Designing a nanobody against the copper chaperone CopZ

The target is CopZ from Sulfobacillus, a member of a family of small copper-carrying proteins. The site of interest spans beta strands, a neighboring loop and part of a helix.

Target sequence, possibly one domain of the protein: MLTYDLKITGMHCVDCAHKVEAALQAVPGVTAAHVHYLKRRAQVTVENPTIVVDHLRQAVQAAGYDATPG

Starting nanobody: QVQLQESGGGLVQPGGSLRLSCAASGSIDSSSFMGWYRQAPGKQREPVAISTTDGFAAYAEPVKGRFTISRDNAQNKVYLQMNSLKPEDTAVYYCWLFAVSTKEESWGQGTQVTVSS

Co-folded model of the target and the binder:
């Protein structure tokens, strides 16, 4: 299992972080997701290293935010 | 198709550092993941770190905070900076490439890393 570290943009409140976390946790193949509001970061653990990171970004975007490597 | 050549392995004392390098050649997909796996004696090969073309990185829990993956897309090279090495990091380290468009994996021949006093 591997953990991605994503920069999350557009979060303006703690409730935003819970929405991002739930969206990431719902992606198939994600075993854990933790969002750190003050750091603007998410740590996402996946079962398969070939899971396309675009699916993670798309889930964050669908929730109203964005994920970047930065 | 794709050929991977690792370098930088060796013997180092606990707490030491090594930097692994891997050069990819051949028909390289513009959208590819590159990374490192390792295999200790008597164990299954396990993923260590992955870098995507767009710069996202992922790490296995035992190496987070100690290892850093980086990538030179122009030269199709990937690097693994390994700091604070422990005896449990002793393994053969394999360069790995995953071509996203074809879903094909490519593997290097491996480079030995030994952490021992």
């Amino acid at each position: 299992m591997l953990t991605y570290d994503l920069k999350i943009t557009g979060m303006h409140c703690v409730d935003c972080a819970h929405k991002v976390e739930a969206a990431l946790q719902a992606v198939p193949g994600v075993t854990a997701a933790h969002v750190h509001y003050l750091k603007r970061r998410a740590q996402v653990t996946v079962e398969n290293p070939t899971i396309v990171v675009d699916h993670l970004r798309q889930a964050v975007q669908a929730a109203g935010y964005d994920a970047t490597p930065g | 198709q794709v050929q991977l050549q690792e370098s930088g392995g060796g013997l180092v004392q606990p707490g030491g550092s090594l930097r692994l390098s891997c050069a990819a050649s051949g028909s390289i997909d513009s959208s590819s993941f590159m990374g490192w796996y390792r295999q200790a004696p008597g164990k299954q090969r396990e993923p260590v770190a992955i870098s995507t073309t767009d710069g996202f990185a992922a790490y296995a829990e035992p190496v987070k905070g100690r290892f850093t993956i980086s990538r030179d897309n122009a030269q199709n090279k990937v690097y693994l900076q390994m700091n604070s090495l422990k005896p449990e990091d002793t393994a053969v380290y394999y360069c790995w490439l995953f071509a996203v468009s074809t879903k094909e994996e490519s593997w290097g021949q491996g480079t030995q890393v030994t952490v021992s006093s």

Every statement about binding here rests on computed assessments of predicted structures, not on measurement. Numbering runs sequentially along each chain, not by an antibody scheme. All substitutions are in the nanobody, and each mutant is compared with its parent, the best design so far.

What follows from D to Y at position 54 and Y to A at position 59, both in CDR2? The mutant is a far poorer predicted binder. In the parent, binder D54 sits near the like-charged target D54, and Y59 forms a backbone hydrogen bond with target T3. Removing a repulsion might seem helpful, but the mutant cannot be placed reliably, so its contacts are unknown.

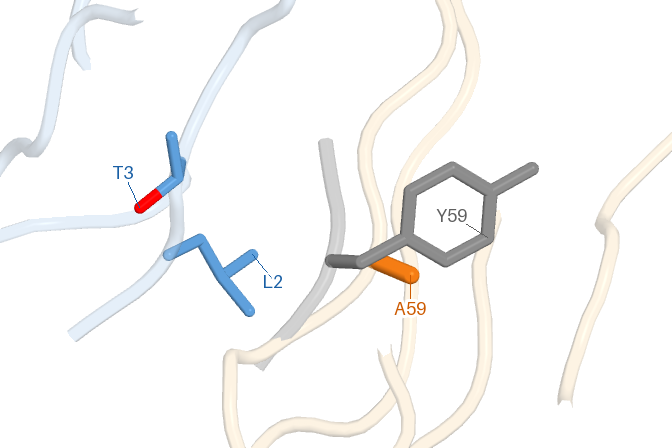
Y to A at position 59 is overlaid on the parent's pose near target L2 and T3, with the old side chain gray, the new one orange and target residues blue. Each close-up shows one of several predicted models, with close polar atoms joined by dashes; a bond that most other predictions lack is treated as absent in the text.

How does CDR2 take I to Y at position 50 with F to L at position 56? The calculation strongly disfavors the pair. Binder I50 rests on target L2 and P49, while F56 lies against target Y4, L6, V53, T68 and P69. Reshaping both hydrophobic contacts leaves no trustworthy binding orientation.

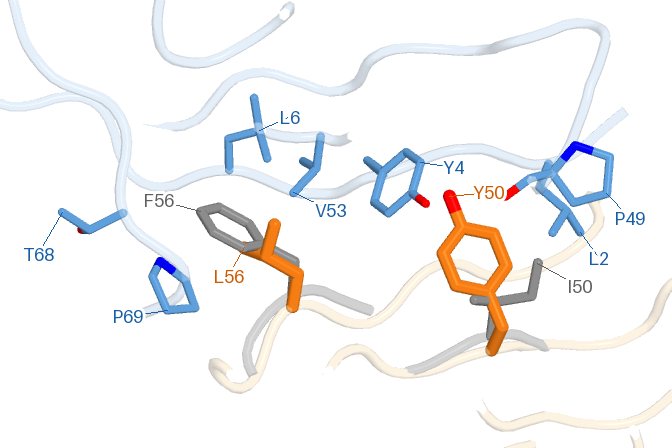
I to Y at position 50 and F to L at position 56 are overlaid on the parent's pose near target L2, Y4, P49 and V53.

What about F to Y at position 56 and A to H at position 58? They are predicted to diminish binding sharply. Tyrosine adds a hydroxyl in a largely nonpolar patch, and histidine replaces a small methyl group lying against target L2 and Y4. Polarity or crowding could be responsible, but the mutant's placement is too uncertain to tell.

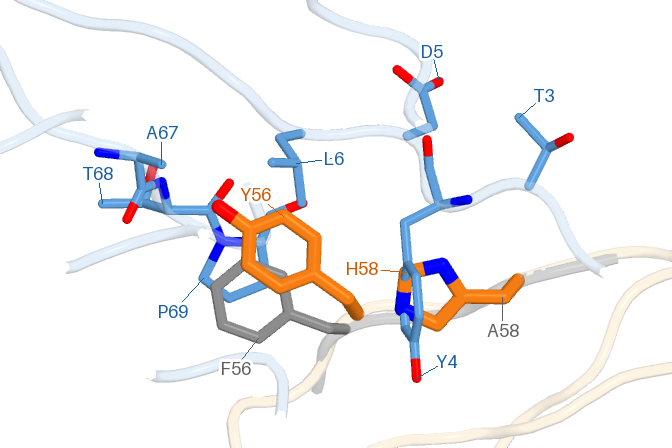
F to Y at position 56 and A to H at position 58 are overlaid on the parent's pose near target Y4, L6 and P69.

What do A to T at position 57 and Y to R at position 59 do? The modelled interface improves, and both are carried forward. Threonine, like alanine, only grazes target T3, Y4 and D5. Arginine keeps the bond to target T3, which uses backbone atoms alone. These unchanged contacts do not explain the gain.

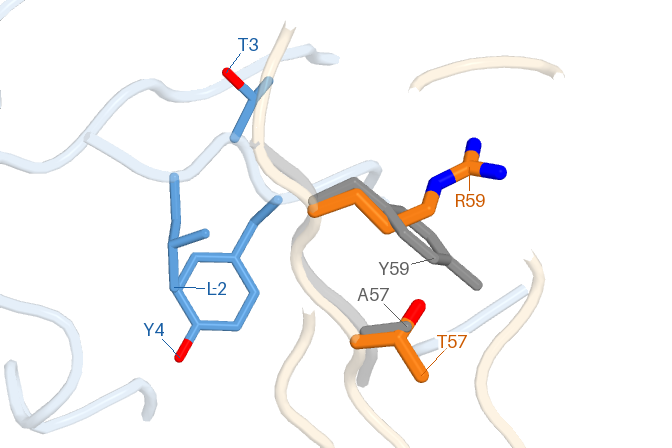
A to T at position 57 and Y to R at position 59 appear beside target L2, T3 and Y4.

How does F to I at position 33, in CDR1, fare with F to N at position 56? This mutant is heavily disfavored by the calculation. The parent's F33 touches target T50, and its F56 covers the nonpolar patch, which a small polar amide probably suits poorly. No dependable complex emerges to separate the two effects.

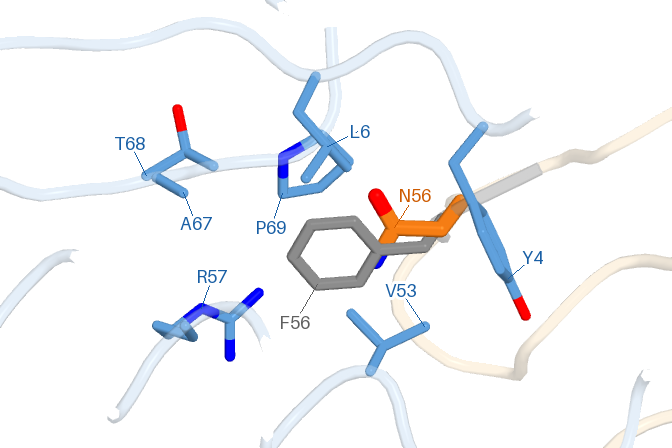
F to N at position 56 is shown among target Y4, L6, V53 and P69.

What happens with I to W at position 50 and T to I at position 57? The result is a much poorer predicted binder, with no settled orientation. Tryptophan may be too bulky for the space beside target L2 and P49, although replacing the lightly contacting T57 could also matter.

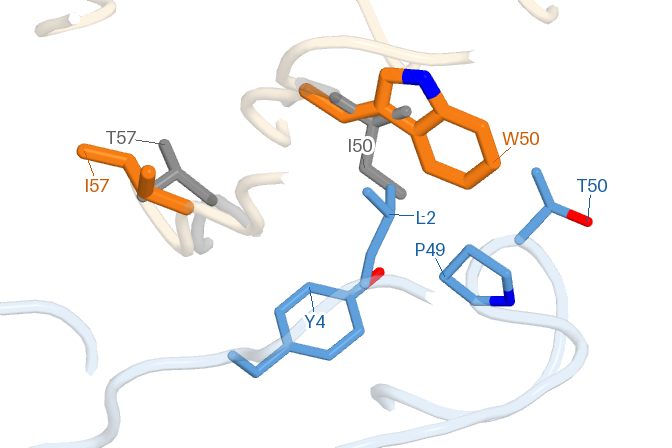
I to W at position 50 and T to I at position 57 are drawn with target L2, Y4, P49 and T50.

What is the effect of S to N at position 31, in CDR1, and E to R at position 104, in CDR3? The pair is predicted to boost binding and joins the parent. Neither position holds a steady target contact before or after, so the benefit may be indirect. In the new parent, binder F33 also reaches target I51, F56 reaches target A67, and T57 makes a backbone hydrogen bond with target D5.

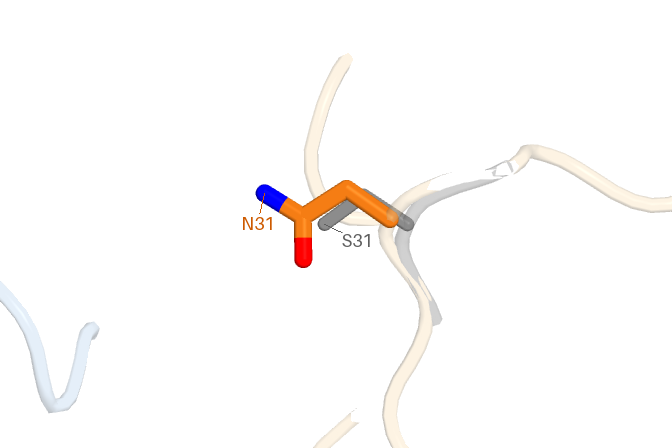
S to N at position 31 is shown, with no target residue near enough to draw.

How do N to D at position 31 and F to H at position 56 compare with the parent? The modelled interface deteriorates greatly. Position 31 still has no steady contact. Histidine retains most of phenylalanine's neighbors but loses target A67, and binder F33 leaves target I51. A smaller, more polar ring plausibly fits this patch less well.

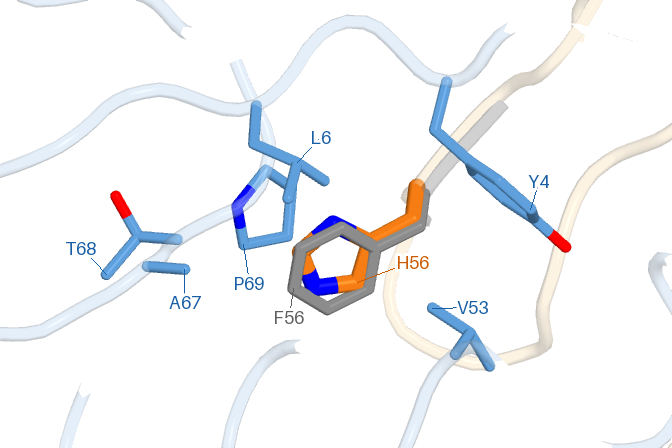
F to H at position 56 appears among target Y4, L6, V53 and A67.

What comes of I to Y at position 50 with F to Q at position 98, in CDR3? The calculation strongly disfavors them. Tyrosine trades target Y4 for target T50, while glutamine only brushes that threonine, against which the F98 ring had rested. Binder F33 also loses target I51. Either substitution could disturb the fit along the target loop.

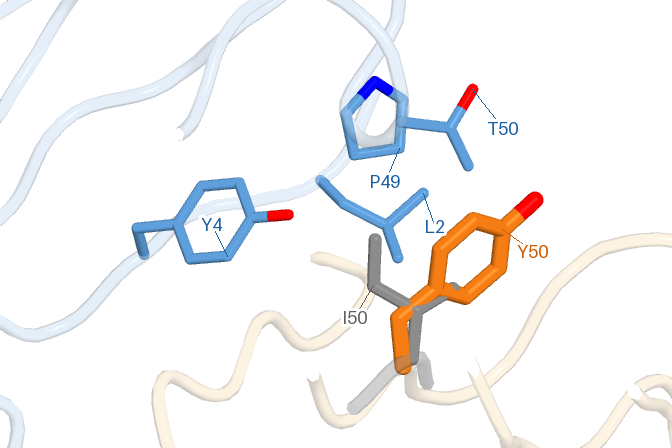
I to Y at position 50 is shown with target L2, Y4, P49 and T50.

What about T to L at position 52, in CDR2, and W to L at position 96, in CDR3? They are predicted to diminish binding greatly. Binder position 52 keeps its contact with target V53, but position 96 loses target T50, and F33 loses target I51. Leucine may lack the reach of tryptophan's broad ring.

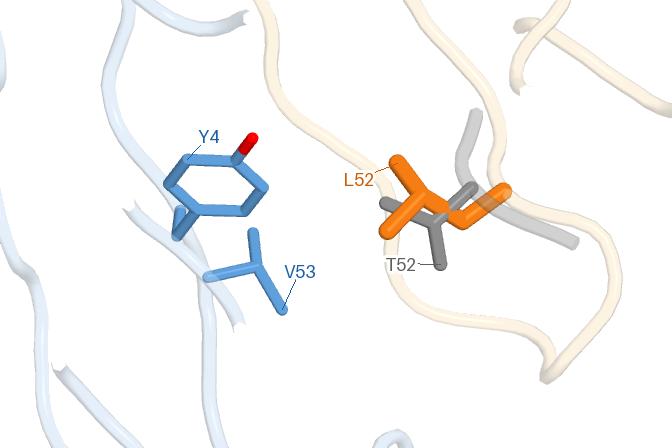
T to L at position 52 is drawn beside target Y4 and V53.

What if T to A at position 57 and R to Y at position 59 restore the starting residues there? The mutant is a far poorer predicted binder. Position 59 keeps its backbone bond to target T3, but position 57 loses its bond to target D5. Threonine favors extended backbones and may help align this stretch with the target strand, though its effect is not isolated.

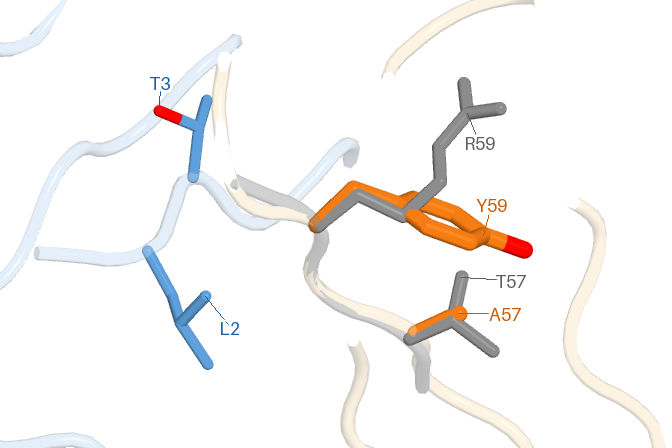
T to A at position 57 and R to Y at position 59 appear with target L2 and T3.

How does F to L at position 56 fare alongside F to Y at position 98? The modelled interface deteriorates markedly. Tyrosine still meets target T50, but leucine gives up target A67 and T68, suggesting that it cannot span the patch as a flat ring does. Binder F33 and T52 also lose target I51 and V53, respectively.

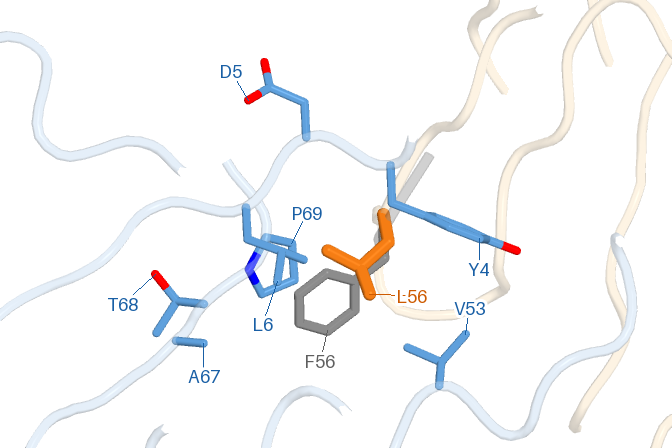
F to L at position 56 is shown among target Y4, L6, A67 and T68.

What results from F to I at position 33 and F to H at position 56? The pair is strongly disfavored by the calculation. Isoleucine leaves target T50 and I51 and only skims target P49. Histidine again misses target A67, consistent with a preference for phenylalanine at binder position 56.

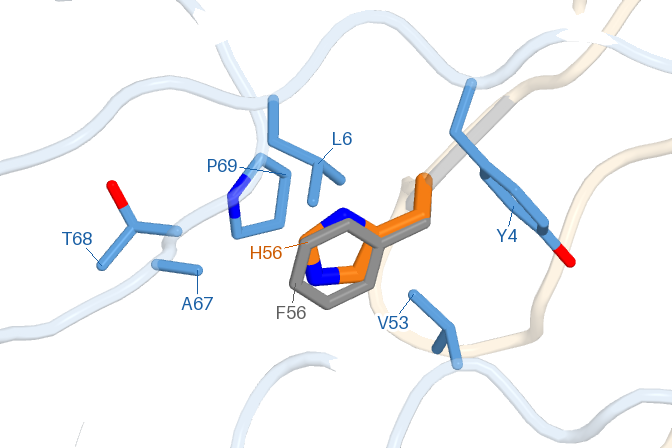
F to H at position 56 is drawn with target Y4, V53, A67 and P69.

What do A to P at position 58 and R to K at position 59 bring? They make a much poorer predicted binder. Proline still touches target L2 and Y4, and lysine keeps the bond to target T3, but binder F33 loses target I51 and F56 loses target A67. Proline's constrained backbone may shift how CDR2 sits.

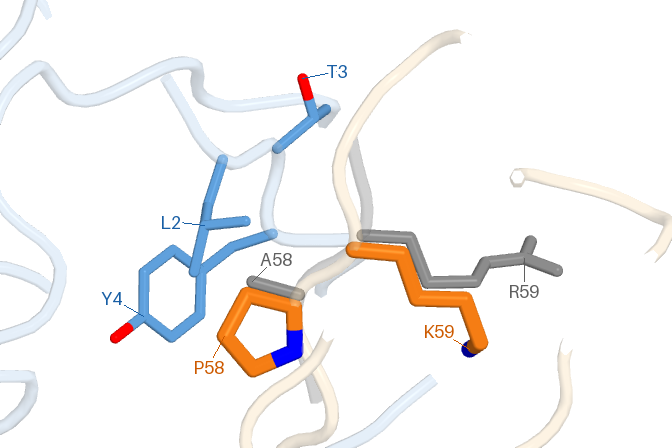
A to P at position 58 and R to K at position 59 appear beside target L2, T3 and Y4.

How does F to I at position 33 combine with I to Y at position 50? The modelled interface deteriorates. Isoleucine exchanges target T50 and I51 for glancing contact with target Y4 and P49. Tyrosine keeps target L2 and P49 but loses Y4, and binder W96 leaves target T50, perhaps because the added bulk shifts the fit.

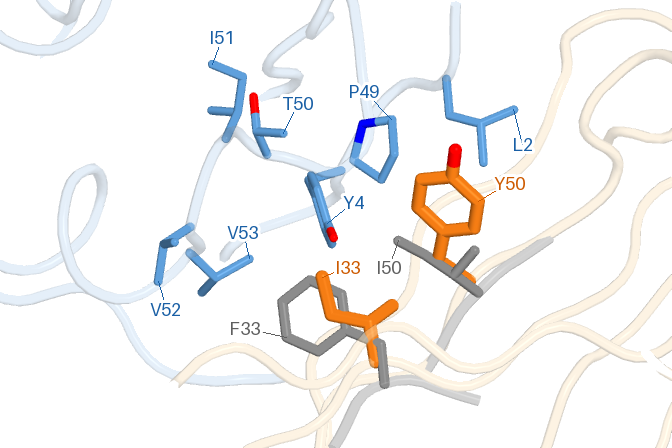
F to I at position 33 and I to Y at position 50 are shown with target L2, Y4, P49 and T50.

What follows from G to Y at position 55, in CDR2, and E to D at position 105, in CDR3? They are predicted to diminish binding substantially. Position 55 still just grazes target P69, aspartate loses a faint contact with target T50, and binder F33 leaves target I51. These modest changes explain little, though CDR2 may need glycine's flexibility.

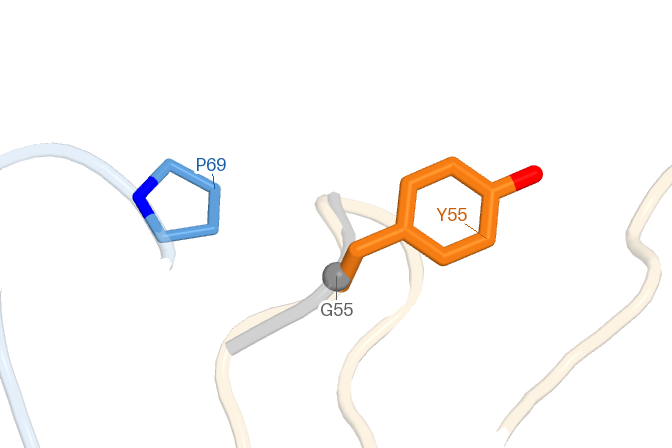
G to Y at position 55 is drawn near target P69.

What about R to Y at position 59 with F to Y at position 98? The calculation disfavors this mutant. The backbone bond to target T3 and the ring contact with target T50 both persist, while binder F33 loses target I51. The contacts at the substituted positions offer no explanation.

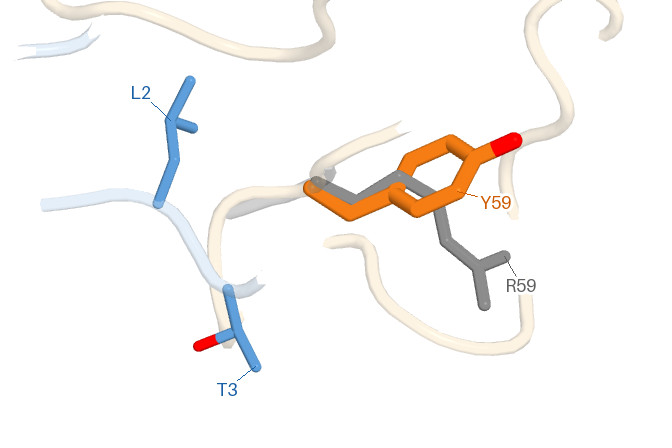
R to Y at position 59 appears next to target L2 and T3.

How do T to I at position 52 and D to E at position 54 fare? The mutant is a far poorer predicted binder. In the parent, T52 touches target V53 and binder D54 lies near target D54. Glutamate keeps that negative charge on a longer side chain, but without a reliable model of the complex the cause stays open.

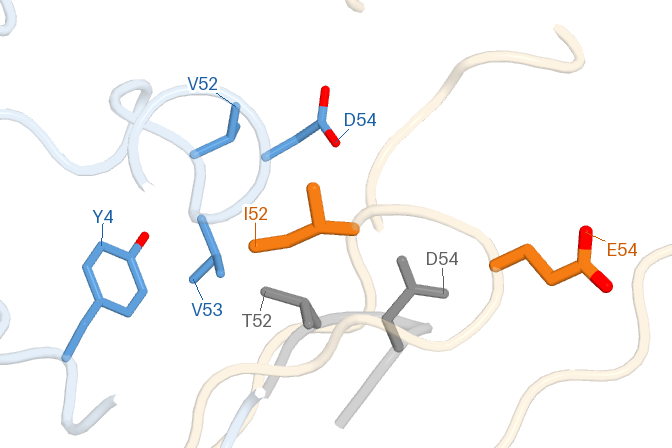
T to I at position 52 and D to E at position 54 are shown with target Y4, V53 and D54.

What happens with F to I at position 33 and K to R at position 103, in CDR3? The pair is favored by the calculation, and both are kept. Isoleucine gives up target T50 and I51 and just brushes P49, while arginine lightly touches target T50 and V52, where lysine had no steady contact. Binder Y37 and W96 gain target P49, and binder V100 gains target V52. The nanobody seems to settle differently around the loop, though neither substitution can be credited alone.

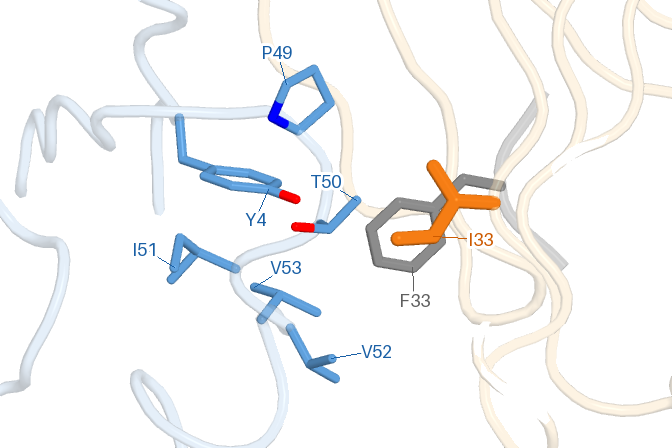
F to I at position 33 is drawn with target P49, T50, I51 and V52.

This mutant is the best design overall and a far better predicted binder than the start. It carries S to N at position 31, F to I at position 33, A to T at position 57, Y to R at position 59, K to R at position 103 and E to R at position 104.

Final nanobody: QVQLQESGGGLVQPGGSLRLSCAASGSIDSNSIMGWYRQAPGKQREPVAISTTDGFTARAEPVKGRFTISRDNAQNKVYLQMNSLKPEDTAVYYCWLFAVSTRRESWGQGTQVTVSS

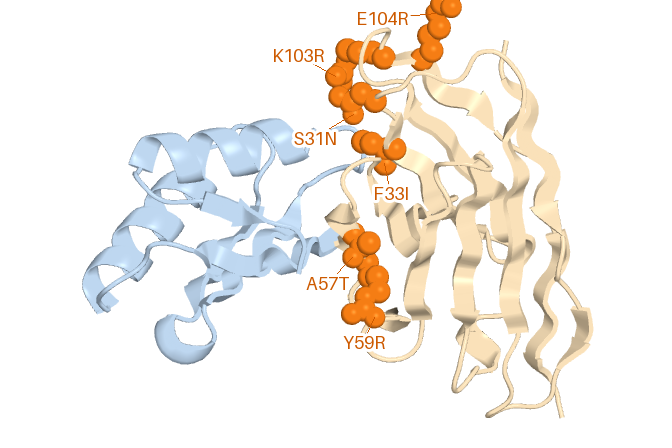
The final complex shows the target in pale blue and the nanobody in pale orange, with side chains that differ from the start as orange spheres.

The predictions favor a binder that lays CDR2 along the target strand and covers the nonpolar surface beside it. Binder F56 spans target Y4, L6, V53, A67, T68 and P69, the small A58 fits against target L2 and Y4, and the aliphatic I50 and framework P47 meet target L2 and P49. Binder T57 and R59 are preferred as a pair, with the backbone of R59 bonded to target T3. Around the target loop, the binder's aromatic Y37, W96 and F98 cover target P49 and T50, and its V100 meets target V52. Binder N31 with R104, and I33 with R103, are likewise favored as pairs, despite little direct contact.

The predictions argue against replacing binder F56, even with another ring, and against large aromatics at position 50, histidine or proline at 58, and smaller side chains at 96 or 98. Neither mutant that replaces binder D54 is favored, despite the like charge facing it. Because every substitution comes with a partner, these preferences are inferences, best supported at positions 56 and 50, where several combinations agree.